The target was a tail fiber assembly protein from Enterobacterales.

Target sequence: MKIFYSAKNNGFFPEELQSIYMLSDSGWPADAIEITQSEYNKLMQGRDDGKVITADSNGSPVLSDPPAPNQEDLTANAEEQRNALMVIATEKIAPLQDAVDLDDATDAEKARLIAWKKYRVLLNRLDVTKAPDITWPDTPSL

The starting design was a helical minibinder of 78 residues: SSALEKIKEILERLEGVTEEERERLIREAEKLKEEGLEEAVEEFLRVIEIMEEAGGPNPGEILKLAIKKITEKYEALQ

A model of the two together, with the target as the first chain:
């Protein structure tokens, strides 16, 4: 199957549909260049692997790395994760703190309380605006 | 039929086609089948397969034009 690429449209156009495209409002692109089936397959495989297709200076399709995520999205995702971990830490702390408050905590419960409190302090101190370059504290074992 | 079922299957997964366009295209393919135009249904299936494989722009518009041309072709042969 013969396949054409249009740099202007950043899109592929099968020759078998050319007559139908010519009837459409957009038409058949004037800058279409033929590419081989092998080249098309490599481009599609690269796209499946997370690359993006763009035109080079000659109008030929090439694979590139996708653009980096914007900082606003990275920060929001990191904040969501920190908040989820804060909830977990608070849930672990509450019964341990109750045991300490009632003068009924075992030595193991006291140690776990300290570990979870330190973890929650570290989570609260994270600067999520530095995502993705965040050093996440290790979750306590228990 | 096998061709009609394959048309429905591909249209359900084809990106860039609205739900309204999908329903219309299916209904028109069903009409061709009901009229006994099996070769027209098979020709439309080939167009959908090419669109899925090669991914041209505006698939809803292109498929609408394609089934219209196929319908006109085979009705003129009756």
């Amino acid at each position: 199957m013969k396949i054409f690429y249009s740099a202007k449209n950043n899109g592929f156009f099968p020759e078998e549909l050319q007559s139908i495209y010519m009837l459409s409002d957009s038409g058949w692109p004037a800058d279409a260049i033929e590419i081989t089936q092998s080249e098309y397959n490599k481009l599609m495989q690269g796209r499946d692997d997370g690359k993006v297709i763009t035109a080079d200076s000659n109008g030929s399709p090439v694979l590139s790395d996708p653009p980096a995520p914007n900082q606003e999205d990275l920060t929001a995702n990191a904040e969501e994760q920190r908040n989820a971990l804060m909830v977990i830490a608070t849930e672990k702390i509450a019964p341990l703190q109750d045991a300490v408050d009632l003068d009924d905590a075992t030595d193991a419960e006291k140690a776990r309380l300290i570990a979870w409190k330190k973890y929650r302090v570290l989570l609260n101190r994270l600067d999520v605006t530095k995502a993705p370059d965040i050093t996440w504290p290790d979750t306590p074992s228990l | 039929s096998s061709a009609l079922e394959k048309i429905k299957e591909i249209l359900e997964r084809l990106e860039g086609v609205t739900e309204e366009e999908r329903e219309r295209l299916i209904r028109e393919a069903e009409k061709l089948k009901e009229e006994g135009l099996e070769e027209a249904v098979e020709e439309f299936l080939r167009v959908i397969e090419i669109m899925e494989e090669a991914g041209g722009p505006n698939p809803g518009e292109i498929l609408k034009l394609a089934i219209k041309k196929i319908t006109e072709k085979y009705e003129a042969l009756q």

The site was a largely nonpolar patch, formed by the target's Met1, Phe13, Pro14, Leu17, Ile20, Tyr21, Leu23 and Tyr40 together with the polar Glu16, Ser24 and Asp25. The binder met it with its third and fourth helices and the loop between them. All structures and outcomes described here came from computation, not from experiment. Each candidate was made from, and compared with, the best design so far, called the parent sequence.

## Candidate 1: Glu61Gln

In the binder's fourth helix, Glu61 lay against the target's Ser24 and hydrogen-bonded to the backbone of Asp25, close to that residue's negative charge. Once Glu61Gln was introduced, the binder was predicted to be neither tighter nor weaker, and the parent sequence was kept. Glutamine touched both target residues and hydrogen-bonded to Asp25, while the binder's Lys69 lost contact with the target's Leu23. Any relief of charge repulsion was apparently small or offset.

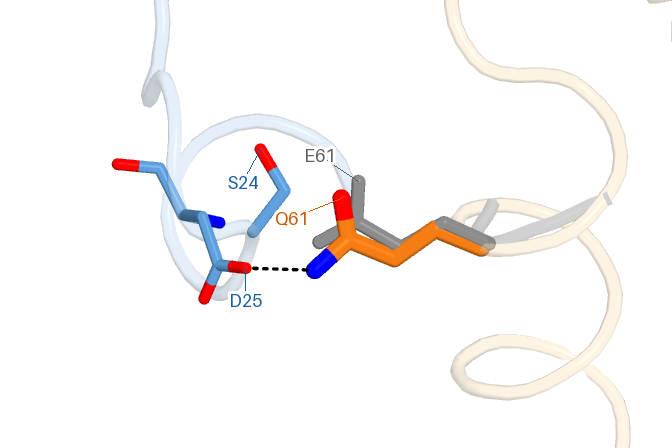
Glu61Gln beside the target's Ser24 and Asp25, with the old side chain in gray, the new one in orange and target residues in blue. Throughout, dashed lines are the polar contacts of just the one model drawn; the text follows the consensus of the predictions, so the two can differ.

## Candidate 2: Ile50Val and Ile62Trp

The binder's Ile50, in the third helix, contacted the target's Met1, Pro14, Glu16 and Leu17, while Ile62, in the fourth, rested on the target's Ile20 and Tyr21. Introducing Ile50Val and Ile62Trp greatly lowered the predicted affinity, and both were dropped. No reliable binding arrangement emerged. The bulky tryptophan seemed a likelier cause than the loss of one carbon at position 50, but this pair could not separate them.

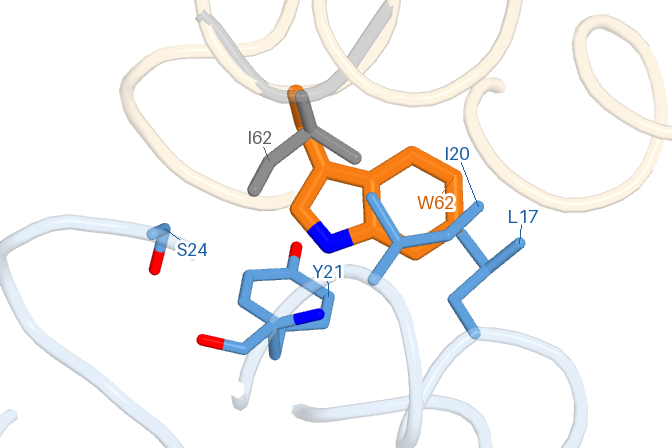
Ile62Trp, with the variant laid onto the parent's pose, near the target's Leu17, Ile20, Tyr21 and Ser24.

## Candidate 3: Glu61His and Leu65His

Glu61 adjoined the target's Ser24 and Asp25, and Leu65, one turn along the binder's helix, covered the target's Ile20, Leu23 and Ser24. Judged against the parent sequence, the Glu61His and Leu65His variant's modelled hold was far looser, and it was set aside. It could not be placed on the target with confidence. A polar ring may have been a poor substitute for leucine against nonpolar residues, although neither mutation was tested alone.

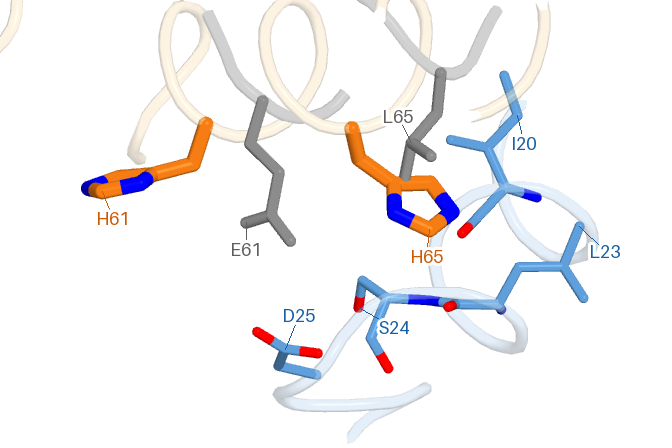
Leu65His and Glu61His with the target's Ile20, Leu23, Ser24 and Asp25.

## Candidate 4: Lys6Arg

Lys6, in the binder's first helix, had no consistent contact with the target. With Lys6Arg in place, predicted binding was essentially unchanged, and the parent sequence stood. Arginine also stayed clear of the target and preserved the charge, which presumably left the interface undisturbed.

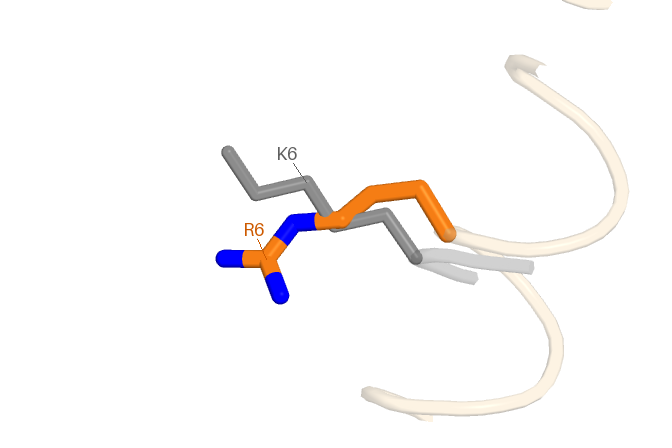
Lys6Arg, with no target residue near enough to be drawn.

## Candidate 5: Gly56Ala

Gly56, in the binder's interface loop, only grazed the target's Phe12 and Tyr21. Introducing Gly56Ala greatly raised the predicted affinity, and this candidate became the parent sequence. Alanine settled against the target's Pro14. Elsewhere, the binder's Met51 reached the target's Leu17 and Glu61 gained hydrogen bonds to the target's Ser26, although the binder's Pro57 no longer leaned on Tyr21. The added methyl group probably filled a small nonpolar gap, and it may also have steadied the loop, since alanine allows fewer backbone conformations than glycine.

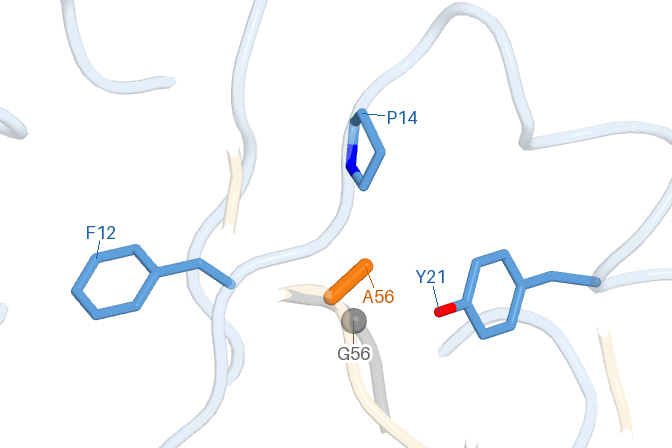
Gly56Ala with the target's Phe12, Pro14 and Tyr21.

## Candidate 6: Lys31Arg and Gly55Glu

The binder's Lys31, in the second helix, made no lasting contact, and Gly55, in the loop, brushed the target's Phe12 and Tyr40. Compared with the parent sequence, the variant carrying Lys31Arg and Gly55Glu had a firmer computed hold, and both mutations were carried forward. Arg31 remained out of contact, whereas Glu55 formed a salt bridge with the target's Arg47. This pairing of opposite charges was the likely source of the gain, though the two mutations arrived together.

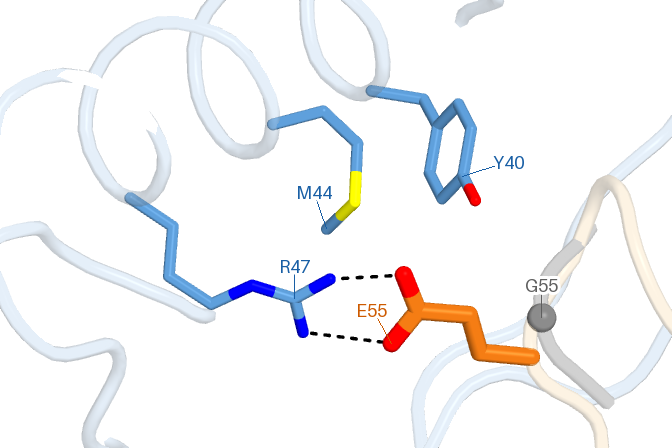
Gly55Glu with the target's Tyr40, Met44 and Arg47.

## Candidate 7: Ile62Trp

Ile62Trp was next tried alone, replacing the binder isoleucine that rested on the target's Ile20 and Tyr21. Once it was introduced, the design became a much weaker binder by prediction, and it was discarded. Again no dependable complex was obtained. Tryptophan was thus sufficient without Ile50Val, probably because its double ring could not fit where the binder's helix met the target's.

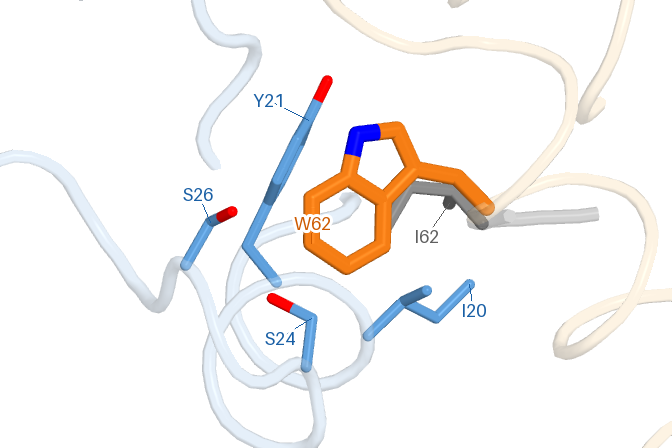
Ile62Trp with the target's Ile20, Tyr21, Ser24 and Ser26.

## Candidate 8: Arg22Lys

Arg22, in the binder's second helix, had no regular partner on the target. Introducing Arg22Lys kept the expected affinity about level, and the mutation was not retained. Lysine found no partner either, so this exchange of positive side chains seemingly had little bearing on recognition.

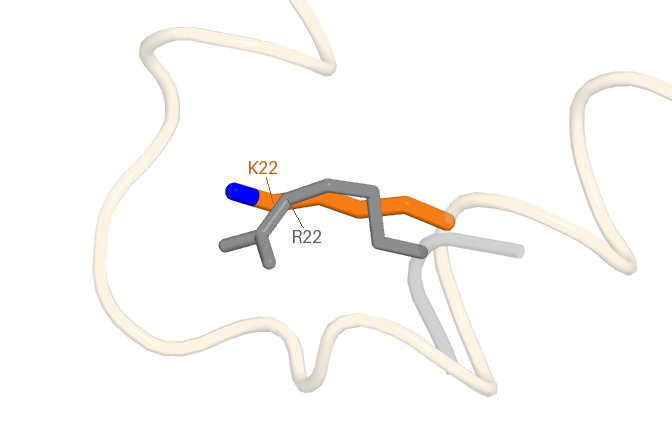
Arg22Lys, with no target residue close enough to appear.

## Candidate 9: Glu55Ile

The binder's Glu55 formed the salt bridge with the target's Arg47. Judged against the parent sequence, the Glu55Ile variant's predicted hold was looser, so glutamate stayed. Isoleucine made only glancing contact with the target's Phe12, Tyr40, Met44 and Arg47. It appeared to offer too little packing to replace the charge pair, which supported a real role for the salt bridge.

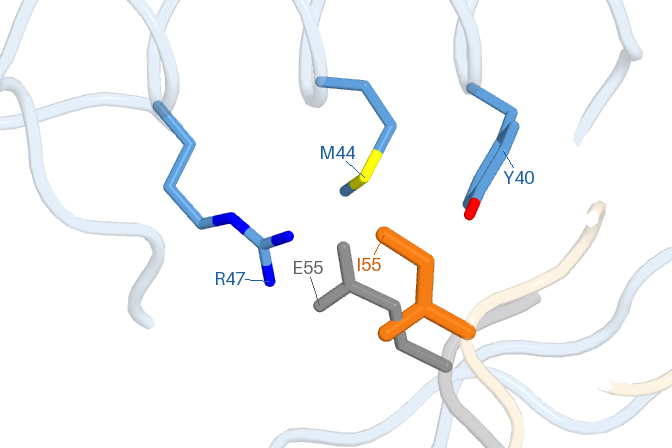
Glu55Ile with the target's Tyr40, Met44 and Arg47.

## Candidate 10: Glu53Val

Glu53, in the binder's third helix, touched the target's Met1 and made a backbone hydrogen bond to the target's Tyr40. After Glu53Val, the binder was computed to be neither tighter nor weaker, and the parent sequence remained. Valine gave up the Met1 contact but kept the hydrogen bond, suggesting that the main chain mattered more here than the side chain.

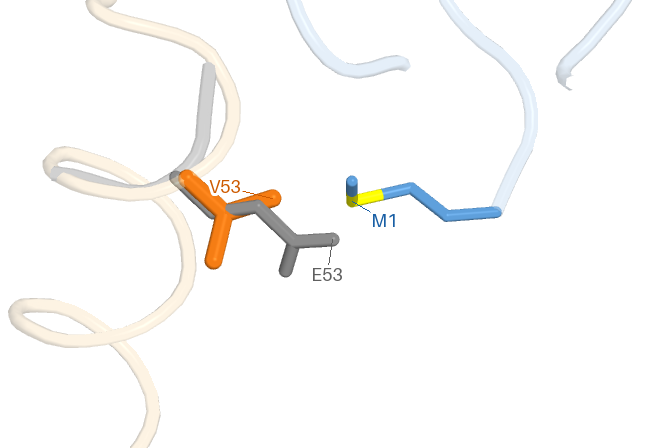
Glu53Val beside the target's Met1.

## Candidate 11: Glu55Asp and Lys69Val

The binder's Glu55 paired with the target's Arg47, while Lys69, in the fourth helix, now only skimmed the target's Leu23. Introducing Glu55Asp and Lys69Val left the predicted affinity much as it was, and neither was adopted. Aspartate preserved the salt bridge, and valine remained at the fringe of Leu23. Unless opposing effects had cancelled, charge counted for more than length at position 55.

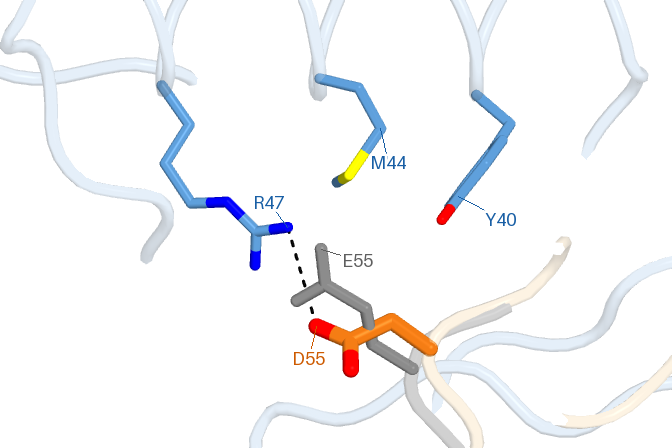
Glu55Asp with the target's Tyr40, Met44 and Arg47.

## Candidate 12: Asn58Gln

Asn58, in the binder's loop, hydrogen-bonded to the target's Ser26. Relative to the parent sequence, the Asn58Gln variant's modelled hold was neither firmer nor looser, and asparagine was kept. The longer glutamine lay against Ser26 without the hydrogen bond. That bond was probably worth little, as is common when water can compete for the same groups.

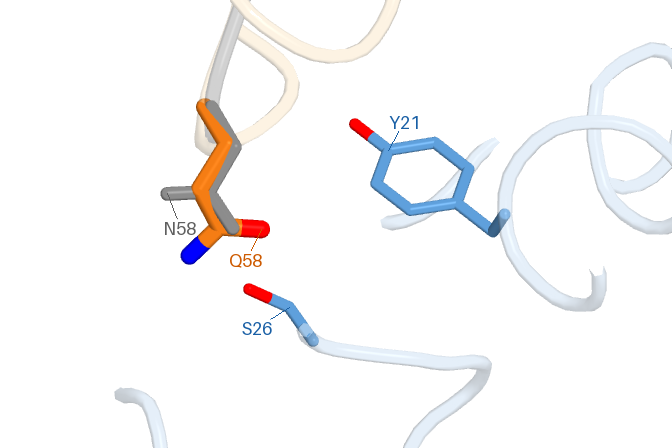
Asn58Gln with the target's Tyr21 and Ser26.

## Candidate 13: Ile62Tyr

Ile62Tyr put another aromatic residue in place of the binder isoleucine that contacted the target's Ile20 and Tyr21. With this mutation the binder was predicted to become far weaker, and isoleucine was retained. The variant had no convincing position on the target. Its resemblance to the tryptophan case suggested a space suited to a compact aliphatic side chain and too confined for a large ring.

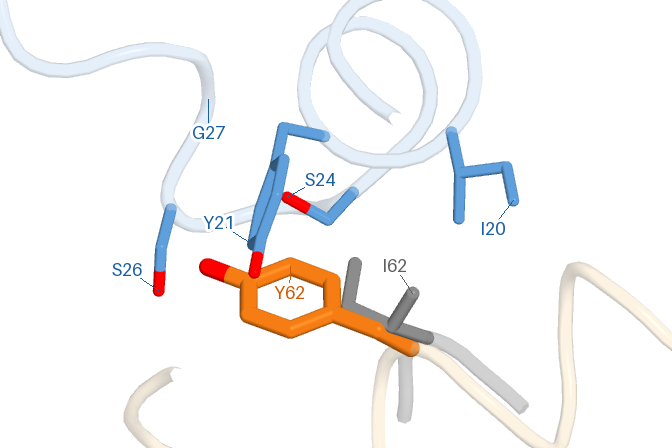
Ile62Tyr with the target's Ile20, Tyr21, Ser24, Ser26 and Gly27.

## Candidate 14: Ile50Ala and Glu55Ile

In the parent sequence, Ile50 lay against the target's Pro14, Glu16 and Leu17, and Glu55 paired with the target's Arg47. Introducing Ile50Ala and Glu55Ile lowered the computed affinity, and both were rejected. Alanine kept the same neighbors, but Ile55 made only marginal contacts. The binder's Arg46 also lost a salt bridge with the target's Glu16, while its Ala66 came against the target's Ile20. Glu55Ile alone had produced a comparable decline, so losing the Arg47 pairing may have explained much of this one.

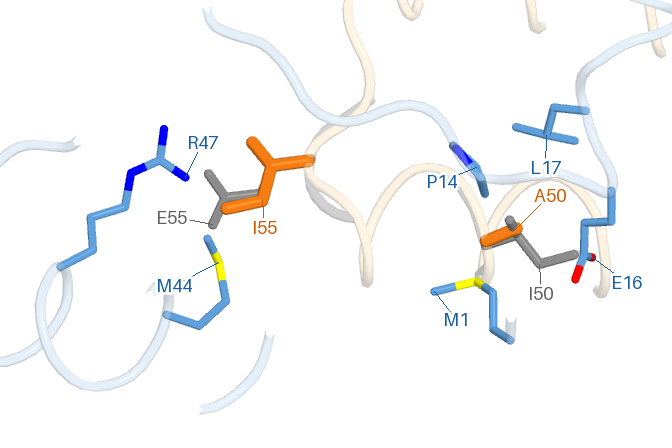
Ile50Ala and Glu55Ile with the target's Met1, Pro14, Glu16, Leu17, Met44 and Arg47.

## Candidate 15: Pro57Phe

Pro57, in the binder's loop, sat against the target's Phe13, and its backbone hydrogen-bonded to the target's Tyr21. Judged against the parent sequence, the Pro57Phe variant's predicted hold was firmer, and it became the new parent. Phenylalanine kept both interactions, reached the target's Asn9 and formed a hydrogen bond between its own backbone and that of the target's Phe12. The binder's Ala54 and Glu55 gained contact with the target's Ile3 and Met44, respectively, while its Asn58 and Glu61 lost their hydrogen bonds to Ser26. Proline has no backbone NH to donate, so the replacement probably helped by supplying one, as well as by adding a broad nonpolar surface.

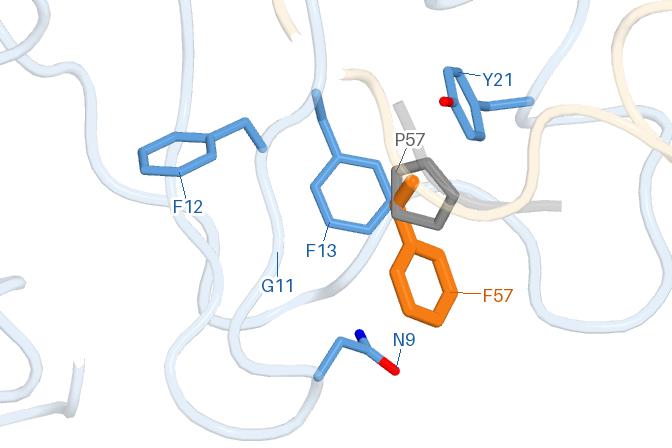
Pro57Phe with the target's Asn9, Gly11, Phe12, Phe13 and Tyr21.

## Candidate 16: Ala56Arg and Ala66Leu

The binder's Ala56 fitted against the target's Pro14, and Ala66, in the fourth helix, lay just within reach of the target's Ile20. Once Ala56Arg and Ala66Leu were introduced, the design was predicted to bind far more weakly, and both alanines were kept. No trustworthy arrangement of the complex was found, so contacts could not explain the result. A long, charged arginine may have overfilled the space beside Pro14, but crowding by leucine was also possible.

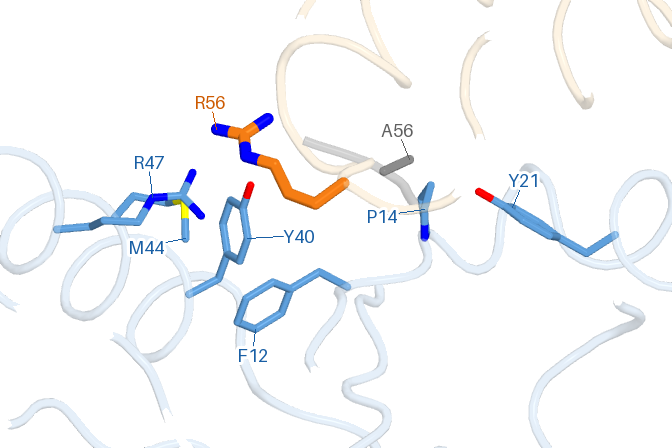
Ala56Arg with the target's Phe12, Pro14, Tyr21, Tyr40, Met44 and Arg47.

## The resulting design

The best design was candidate 15, which carried Lys31Arg, Gly55Glu, Gly56Ala and Pro57Phe and was predicted to bind far better than the starting design.

Final sequence: SSALEKIKEILERLEGVTEEERERLIREAERLKEEGLEEAVEEFLRVIEIMEEAEAFNPGEILKLAIKKITEKYEALQ

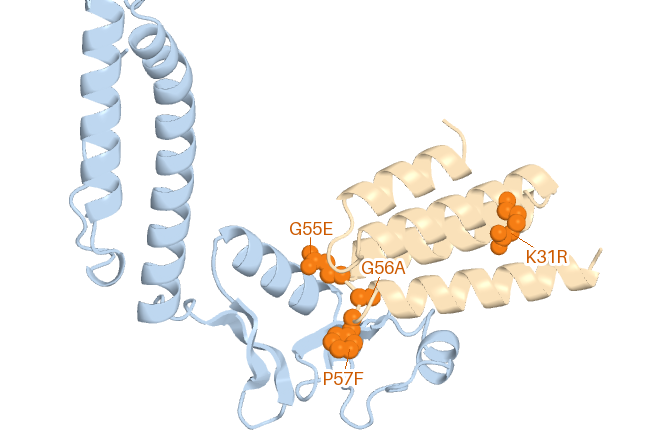
The whole final complex, with the target in pale blue, the binder in pale orange and side chains that differ from the start as orange spheres.

## What the target wanted from a binder

The predictions favored a closely fitted loop between the binder's third and fourth helices. Position 55 was best served by an acidic residue, glutamate or aspartate, facing the target's Arg47. Position 56 favored alanine against the target's Pro14. Position 57 favored phenylalanine, which lay against the target's Asn9 and Phe13 and bonded through its backbone to Phe12.

The favored design kept nonpolar residues on either side of this loop. Its Val47, Ile50, Met51 and Ala54 covered the region around the target's Pro14 and Leu17, and its Ile62 and Leu65 covered the stretch from the target's Ile20 to Ser24. The backbone at binder positions 53 and 54 hydrogen-bonded to the target's Tyr40, and the binder's Arg46 paired with the target's Glu16. The substitutions tried at binder positions 6, 22, 53 and 58, and glutamine at 61, made little predicted difference.

The predictions argued against large aromatic residues at position 62 and against exchanging the acid at 55 for isoleucine. They also strongly disfavored histidines at 61 and 65 together, and arginine at 56 combined with leucine at 66, although the share of each mutation in those pairs remained unresolved.